# Mutating a minibinder against a GatB/YqeY domain-containing protein

The surface this binder covers on its target, a GatB/YqeY domain-containing protein, is mostly helical. Methionines, leucines and alanines offer nonpolar footholds among positively charged lysines and arginines. The 63-residue minibinder meets them with two helices, the loop between them and a residue near its N-terminus.

Target sequence: MGLKEQILEDMKTYMKEKNSVALGAIRMLRAEIKNAEIEKKGELTDEDVIKVVQSAIKKRKEAAEQYEKANRHELAEKEKKEIEILSKYLPEQLSEEELKKIIAEEINKFESKDKKFFGQVMKNVMAKVKGRADGKIVNKLVSEAFDGDN

Starting binder: GKFDRKELAEFIAEETIEAIKEAKDPGLLDYAGFKTLPARLERVLFKYADVYDVYEQVLKEDQ

Co-folded model of the target and the binder:
């Protein structure tokens, strides 16, 4: 059973449970999947669906941040709850320690910690983590690695 | 099986009503950037069609 099928079955469950927050998150995710399938002109693979889930979570993190700044804390909390629901479709996330090891390995493929390699290191790390880490966290840790003992 | 069809229909109707109310509230600009009422309404209607299709599947599977 692929991720698209699991998401559909979960939607049916959330309907029967009358879980308004989860139902809202899932219906938006399904709409985003349908839009991506139209753009691709074909069905999404599980890897494609993971990318859509990551984007949906990123949008909700940004919305929660804006709601916090506007003192709309109840709306920010709703976004955070939806993030929890959507996160179940991501593969198991890497710990900070595991991520730092991957980053160190990719940096060591270059002769120096010259910042001109930053973009290549970011690209290599993002390809290796494959949805197991938040891109903002990866960027922060890579930046810190470049600013460290240099 | 394990649910009341009338209660489910009422829940889906209430969810639809709340989504329309949210689309009308200018203070609830959603993060997806739907800034005009027609754009927000169109998004609500698009979501409703999918929800209704899944709701019909739930009803069909219920024995």
């Amino acid at each position: 059973m692929g991720l698209k099928e699991q998401i559909l079955e979960d939607m049916k469950t959330y309907m029967k449970e009358k879980n308004s927050v989860a139902l809202g998150a899932i219906r938006m995710l399904r709409a985003e999947i349908k839009n991506a399938e139209i753009e691709k002109k074909g069905e999404l693979t599980d890897e494609d669906v993971i990318k859509v889930v990551q984007s949906a979570i990123k949008k909700r993190k940004e919305a929660a941040e804006q709601y916090e700044k506007a003192n709309r804390h109840e709306l920010a909390e709703k976004e955070k709850k939806e993030i929890e629901i959507l996160s179940k479709y991501l593969p198991e996330q890497l710990s900070e320690e595991e991520l730092k090891k991957i980053i160190a390995e990719e940096i060591n493929k270059f002769e120096s910690k010259d910042k001109k390699f930053f973009g290549q290191v970011m690209k290599n790390v993002m390809a290796k983590v494959k949805g197991r880490a938040d891109g903002k966290i990866v960027n922060k840790l890579v930046s810190e690695a470049f600013d460290g003992d240099n | 099986g394990k649910f009341d069809r009338k209660e489910l229909a009422e829940f889906i109707a209430e969810e639809t009503i709340e989504a329309i109310k949210e689309a009308k509230d200018p203070g609830l600009l959603d993060y997806a950037g739907f800034k005009t009422l027609p754009a927000r309404l169109e998004r609500v209607l698009f979501k409703y069609a999918d929800v209704y299709d899944v709701y019909e599947q739930v009803l069909k599977e219920d024995q």

All structures and effects here are computational, so each verdict comes from a prediction and none from an assay. Each mutant is made from, and compared with, the best design so far, which we call the incumbent.

1. L28N+Y48L changes the binder's loop residue Leu28, which rests on target Leu75, and Tyr48 in its second helix, which has no steady target contact. On this prediction, the pair would make binding much stronger, and the mutant becomes the incumbent. Asn28 only grazes target Tyr67 and Leu48 has no steady partner, but binder Leu29 now settles against target Ala63 and Tyr67, and binder Glu15 against target Leu23. A better-seated loop may explain the gain, though neither mutation can be credited alone.

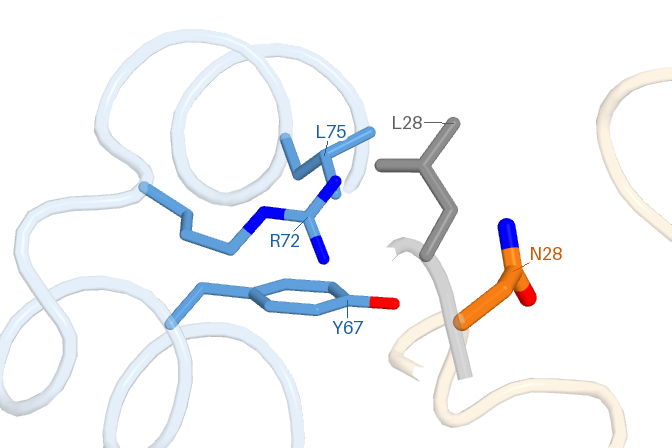
L28N near target Tyr67, Arg72 and Leu75, with the old side chain in gray, the new one in orange and target residues in blue. The close-ups each come from a single predicted structure, whose polar contacts are dashed; the description keeps to bonds found in a majority of the models.

2. N28F puts an aromatic ring in place of the loop asparagine that grazes target Tyr67. Here's what it does to this binder: it sharply lowers predicted affinity. Phe28 also only grazes Tyr67. Binder Tyr31 gains packing, but the salt bridge from binder Asp30 to target Arg60 disappears, suggesting that the ring rearranges the loop without finding a useful seat itself.

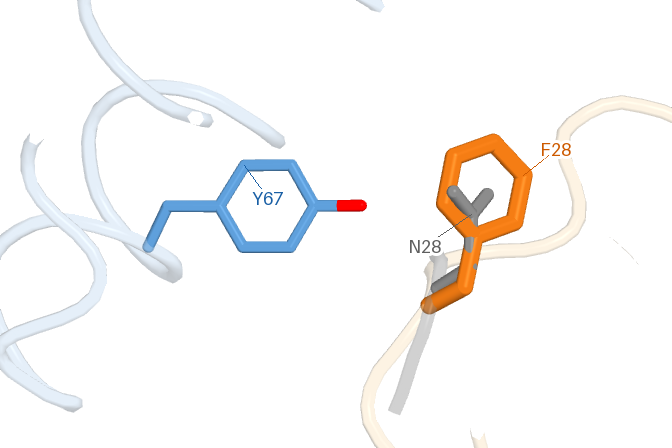
N28F beside target Tyr67.

3. I12L+Q57E alters both helices: Ile12 in the first lies against target Met15, and Gln57 in the second hydrogen-bonds to target Lys12. Carrying both mutations, the binder is predicted to be far weaker than the incumbent. No reliable bound arrangement emerges, so contacts cannot show which change is responsible.

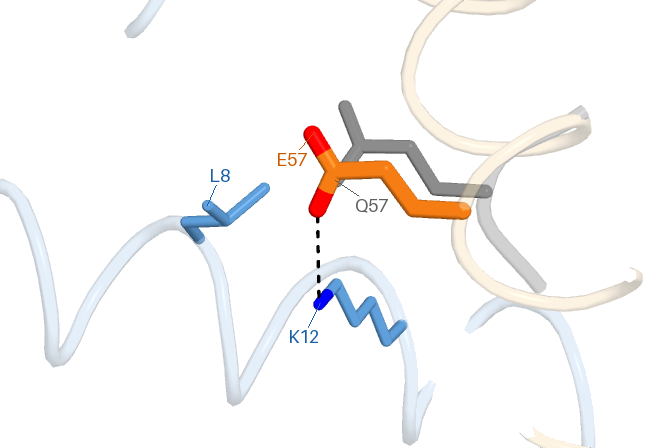
Q57E with target Leu8 and Lys12.

4. D25Q neutralizes a loop aspartate that forms a salt bridge with target Arg72. With this mutation, the modelled interaction is strongly disfavoured. Gln25 finds no lasting partner, binder Glu22 loses its bridge to target Lys78, and binder Leu29 leaves target Ala63 and Tyr67. The aspartate probably helps hold this whole stretch in place.

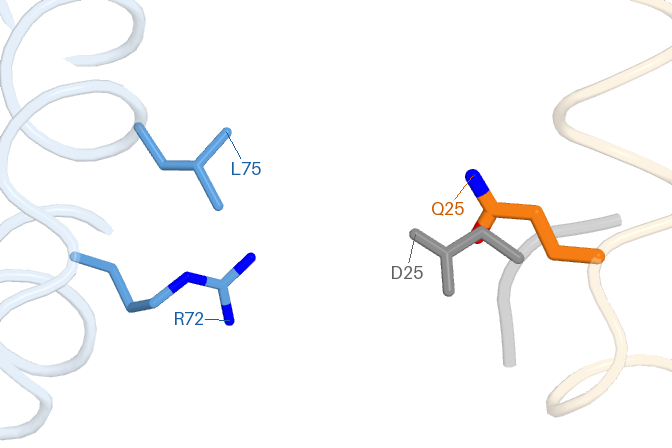
D25Q near target Arg72 and Leu75.

5. Q57M swaps the glutamine hydrogen-bonded to target Lys12 for a nonpolar side chain of similar length. The mutation is expected to make this a much looser binder than the incumbent. Met57 touches target Leu8 and Lys12, but the hydrogen bond is gone, as is the distant bridge from binder Asp30 to target Arg60. Extra packing seems a poor substitute for a polar partner to the lysine.

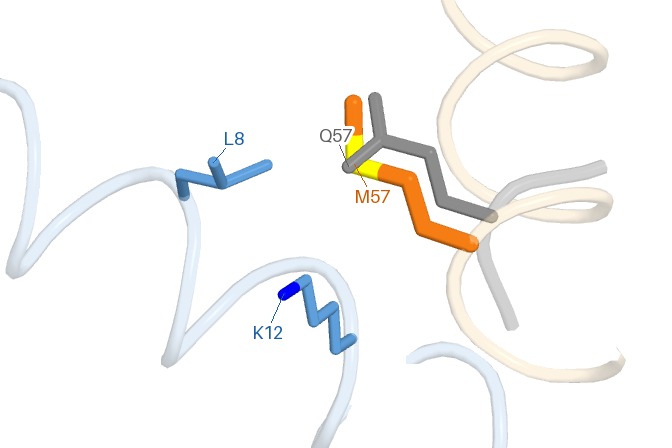
Q57M with target Leu8 and Lys12.

6. V51D+Q57L changes two residues on the second helix: Val51, nestled against target Met11, Met15 and Arg27, and Gln57, the partner of target Lys12. In predicted binding, the advantage goes to the incumbent by a wide margin. The mutant cannot be placed on the target with confidence. Burying a charge among methionines and removing a hydrogen bond could both be costly, but their effects are not separated here.

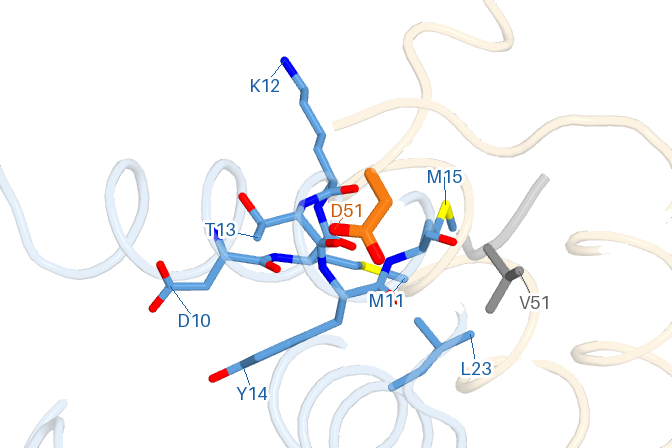
V51D laid onto the earlier design's pose, with target residues including Met11, Met15 and Leu23.

7. K47E reverses the charge of a second-helix lysine lying against target Arg27 and Ala31. On this prediction, K47E would make binding stronger, and it is carried forward. Glu47 forms a salt bridge with target Arg27 and touches target Met28, while binder Tyr31 gains a hydrogen bond to the same arginine. Binder Glu15 and Asp30 lose their bridges to target Arg27 and Arg60, respectively, but turning repulsion into attraction apparently outweighs that.

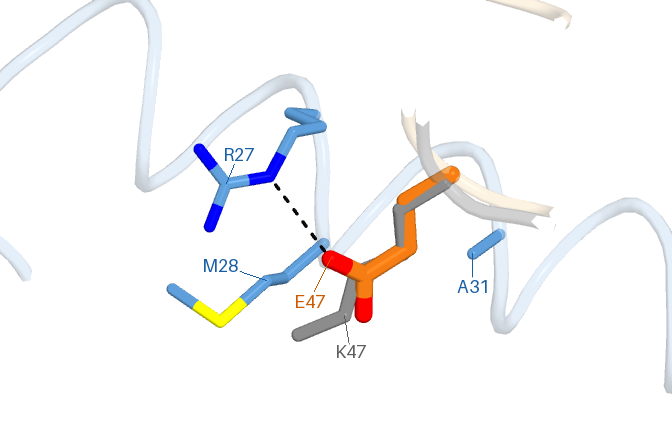
K47E with target Arg27, Met28 and Ala31.

8. E61W replaces a glutamate near the end of the second helix that forms a salt bridge with target Lys12. What it does to this binder is leave predicted affinity about unchanged. Trp61 makes no steady contact, and binder Phe3 loses touch with target Lys16. The bridge seems dispensable, perhaps because water competes well for charges at an interface's edge.

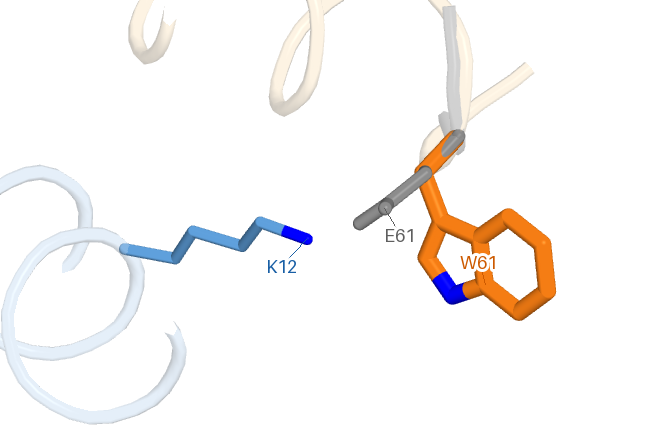
E61W near target Lys12.

9. F3I+L29P changes Phe3, which leans on target Lys16, and loop residue Leu29, which touches target Ala63, Gln66 and Tyr67 and makes a backbone hydrogen bond to that tyrosine. Carrying the pair, the binder is expected to bind much like the incumbent. Ile3 still meets Lys16. Pro29 keeps Ala63 and Tyr67 but loses Gln66 and the hydrogen bond, so the remaining packing may be enough.

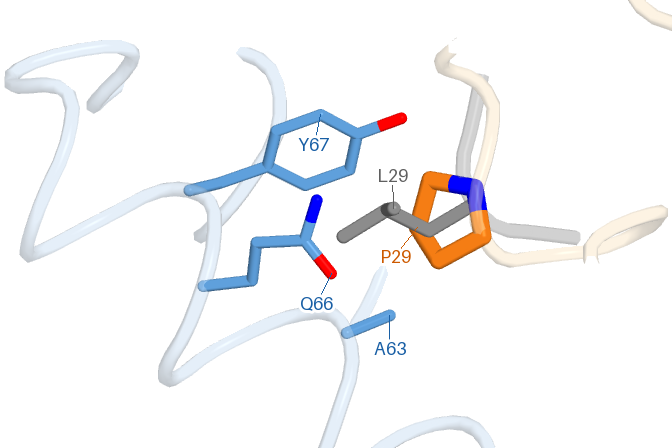
L29P with target Ala63, Gln66 and Tyr67.

10. L29V shortens the same leucine, which faces target Ala63, Gln66 and Tyr67. In this mutant, the computed interaction is essentially unaffected. Val29 retains all three partners and the backbone hydrogen bond, although binder Tyr31 loses its bond to target Arg27. This patch appears to accept several nonpolar shapes.

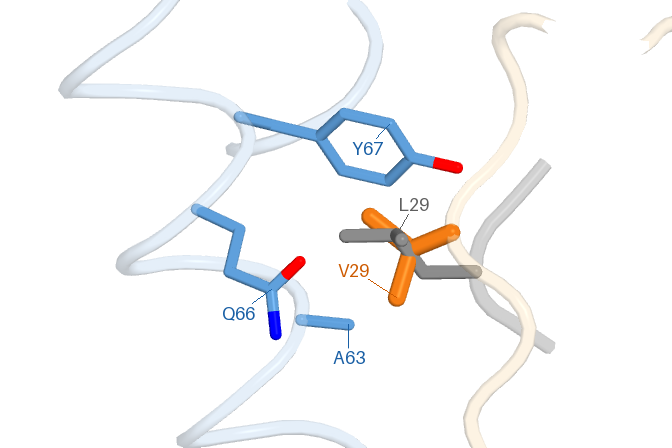
L29V with target Ala63, Gln66 and Tyr67.

11. N28S+R43F replaces Asn28, which brushes target Tyr67, and second-helix Arg43, which forms a salt bridge with target Glu32. The pair is predicted to make the binder neither tighter nor looser. Ser28 still brushes Tyr67, while Phe43 gives up the bridge and lies against target Met28 and Ala31. New packing may offset the lost charge pair, and serine is small and polar like asparagine.

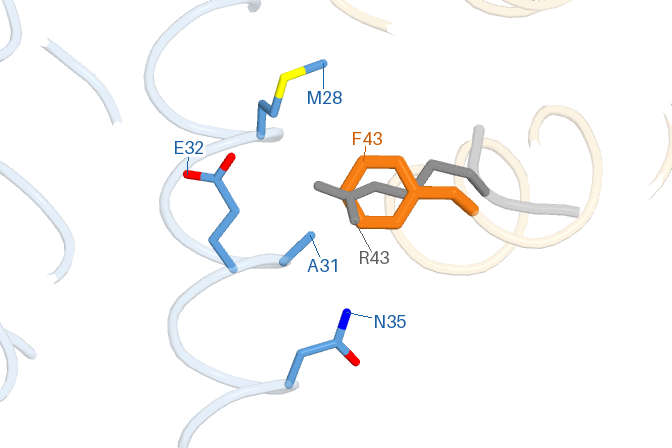
R43F with target Met28, Ala31, Glu32 and Asn35.

12. F3I now comes alone, changing the N-terminal phenylalanine that leans on target Lys16. Against the incumbent, predicted binding is a tie. Ile3 keeps that contact and nothing else shifts, suggesting that the lysine's hydrocarbon stem does not need an aromatic neighbour.

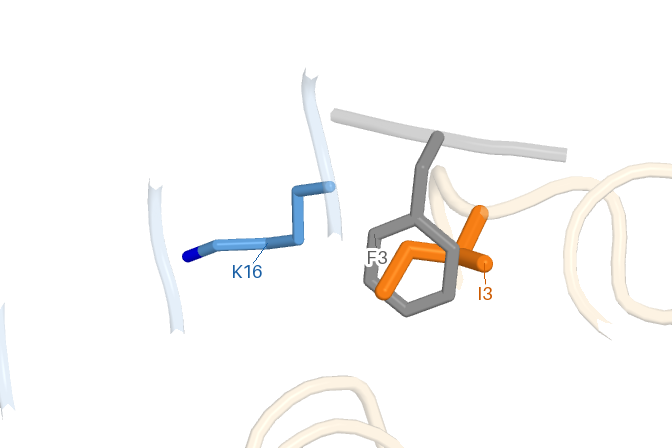
F3I beside target Lys16.

13. Q57E, also alone, turns the amide hydrogen-bonded to target Lys12 into a carboxylate. On this prediction, binding would be little different. Glu57 stays against the lysine without the hydrogen bond, and binder Val54 gains contact with it too. Charge attraction may compensate in a way methionine cannot, although no salt bridge appears. This casts suspicion on I12L in mutant 3, with the caveat that the incumbent has since acquired K47E.

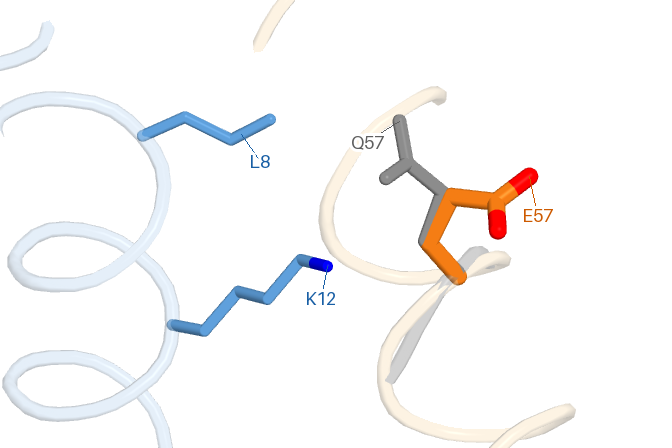
Q57E near target Leu8 and Lys12.

14. E15N+R43Q removes two charges: first-helix Glu15 hydrogen-bonds to target Ser20, and Arg43 pairs with target Glu32. Here's what the combination does: it keeps modelled affinity roughly level. Asn15 rests on target Leu23 instead, and Gln43 only skims target Ala31 and Asn35. Neither original polar contact looks essential, though opposing effects could cancel.

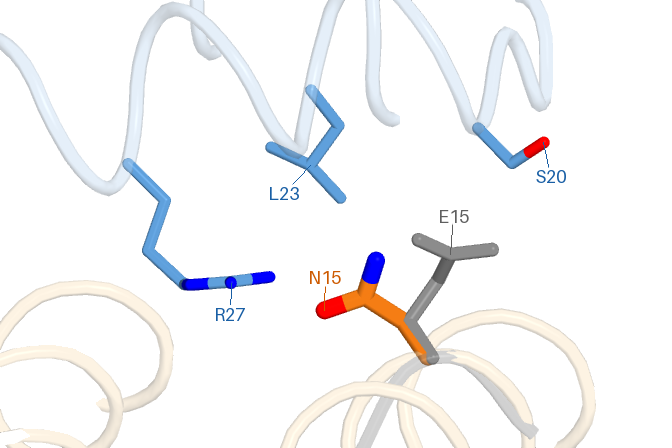
E15N with target Ser20, Leu23 and Arg27.

15. D30R reverses the charge of a loop aspartate that touches target Met28 and sits near target Glu79 and Glu82. Carrying it, the binder is predicted to be about as strong as the incumbent. Arg30 keeps Met28 and forms a salt bridge with Glu82, but also approaches target Arg60 and Lys78. Among such mixed charges, it probably exchanges one repulsion for another.

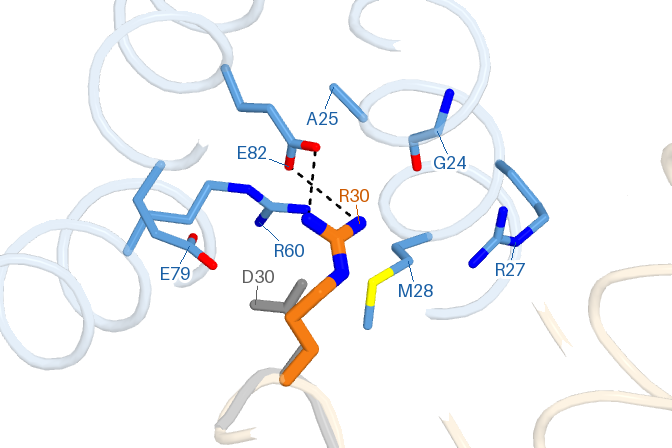
D30R with target residues including Met28, Arg60, Glu79 and Glu82.

16. L48Q+Q57M changes Leu48, which scarcely reaches target Arg27, and Gln57, which hydrogen-bonds to target Lys12. With these mutations, the predicted interaction is heavily disfavoured, and there is no trustworthy complex to inspect. Q57M was already costly alone in an earlier incumbent. A polar residue at 48 might also disturb the binder's own packing, but that remains conjecture.

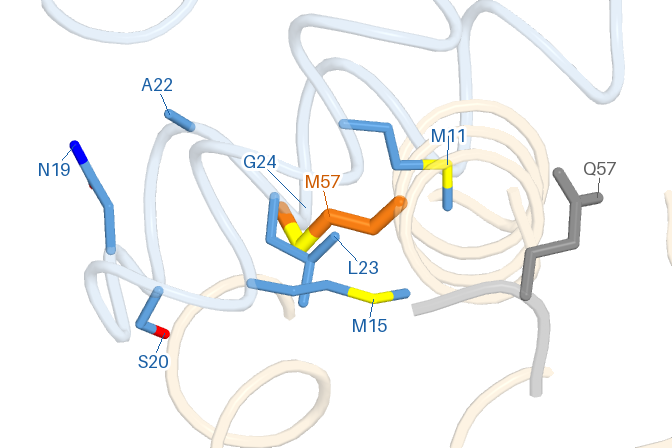
Q57M laid onto the earlier design's pose, with target residues including Met11, Met15, Ser20 and Leu23.

17. V54W+E61W puts tryptophans at second-helix Val54, which fits against target Leu8, Met11 and Met15, and at Glu61, the salt-bridge partner of target Lys12. The pair is expected to make a much looser binder than the incumbent. Its position on the target becomes uncertain. Since E61W alone changes little, V54W is the likely cause, plausibly because its large ring crowds a space suited to valine.

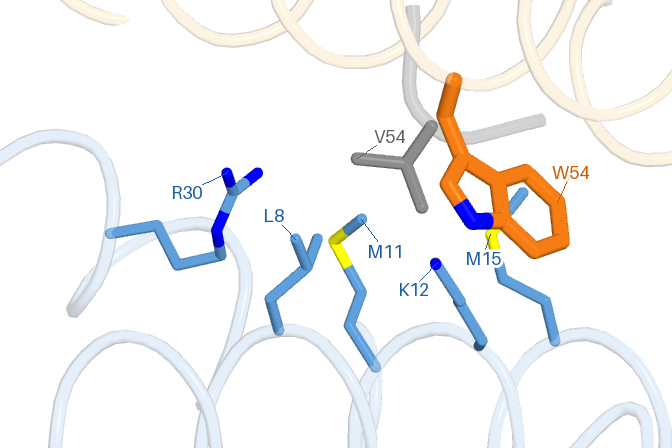
V54W with target Leu8, Met11, Lys12, Met15 and Arg30.

The best design overall is mutant 7, which carries L28N+K47E+Y48L. Its predicted binding is far better than the starting binder's, and its interface is modelled with confidence.

Final binder: GKFDRKELAEFIAEETIEAIKEAKDPGNLDYAGFKTLPARLERVLFELADVYDVYEQVLKEDQ

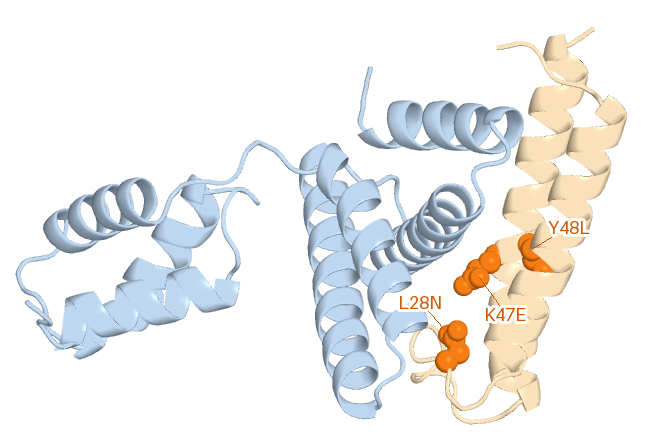
The whole final complex, with the target in pale blue, the binder in pale orange and side chains that differ from the start as orange spheres.

So what does this target want? The predictions favour compact nonpolar side chains against target Leu8, Met11 and Met15. Binder Val51 and Val54 sit on this patch, with binder Leu8, Ile12 and Tyr55 also gathered around Met15. Every mutant altering position 12, 51 or 54 fares much worse, although each carries a second mutation.

Around that patch, the predictions favour acidic or polar partners for the target's positive residues: binder Glu47 for target Arg27, binder Asp25 for target Arg72, and glutamine or glutamate at binder position 57 for target Lys12. In the binder's loop, they favour a small polar residue at 28 and accept leucine, valine or proline at 29, facing target Ala63 and Tyr67. Leu48 belongs with Asn28, since they arrive together. Binder positions 3, 15, 30, 43 and 61 tolerate the substitutions tried, with no clear gain.

The changes to avoid, on these predictions, are an aromatic ring at binder position 28, loss of the charge at 25 and a nonpolar side chain at 57. Bulk at 54 is probably harmful too, as are, less certainly, a charge at 51 and leucine at 12.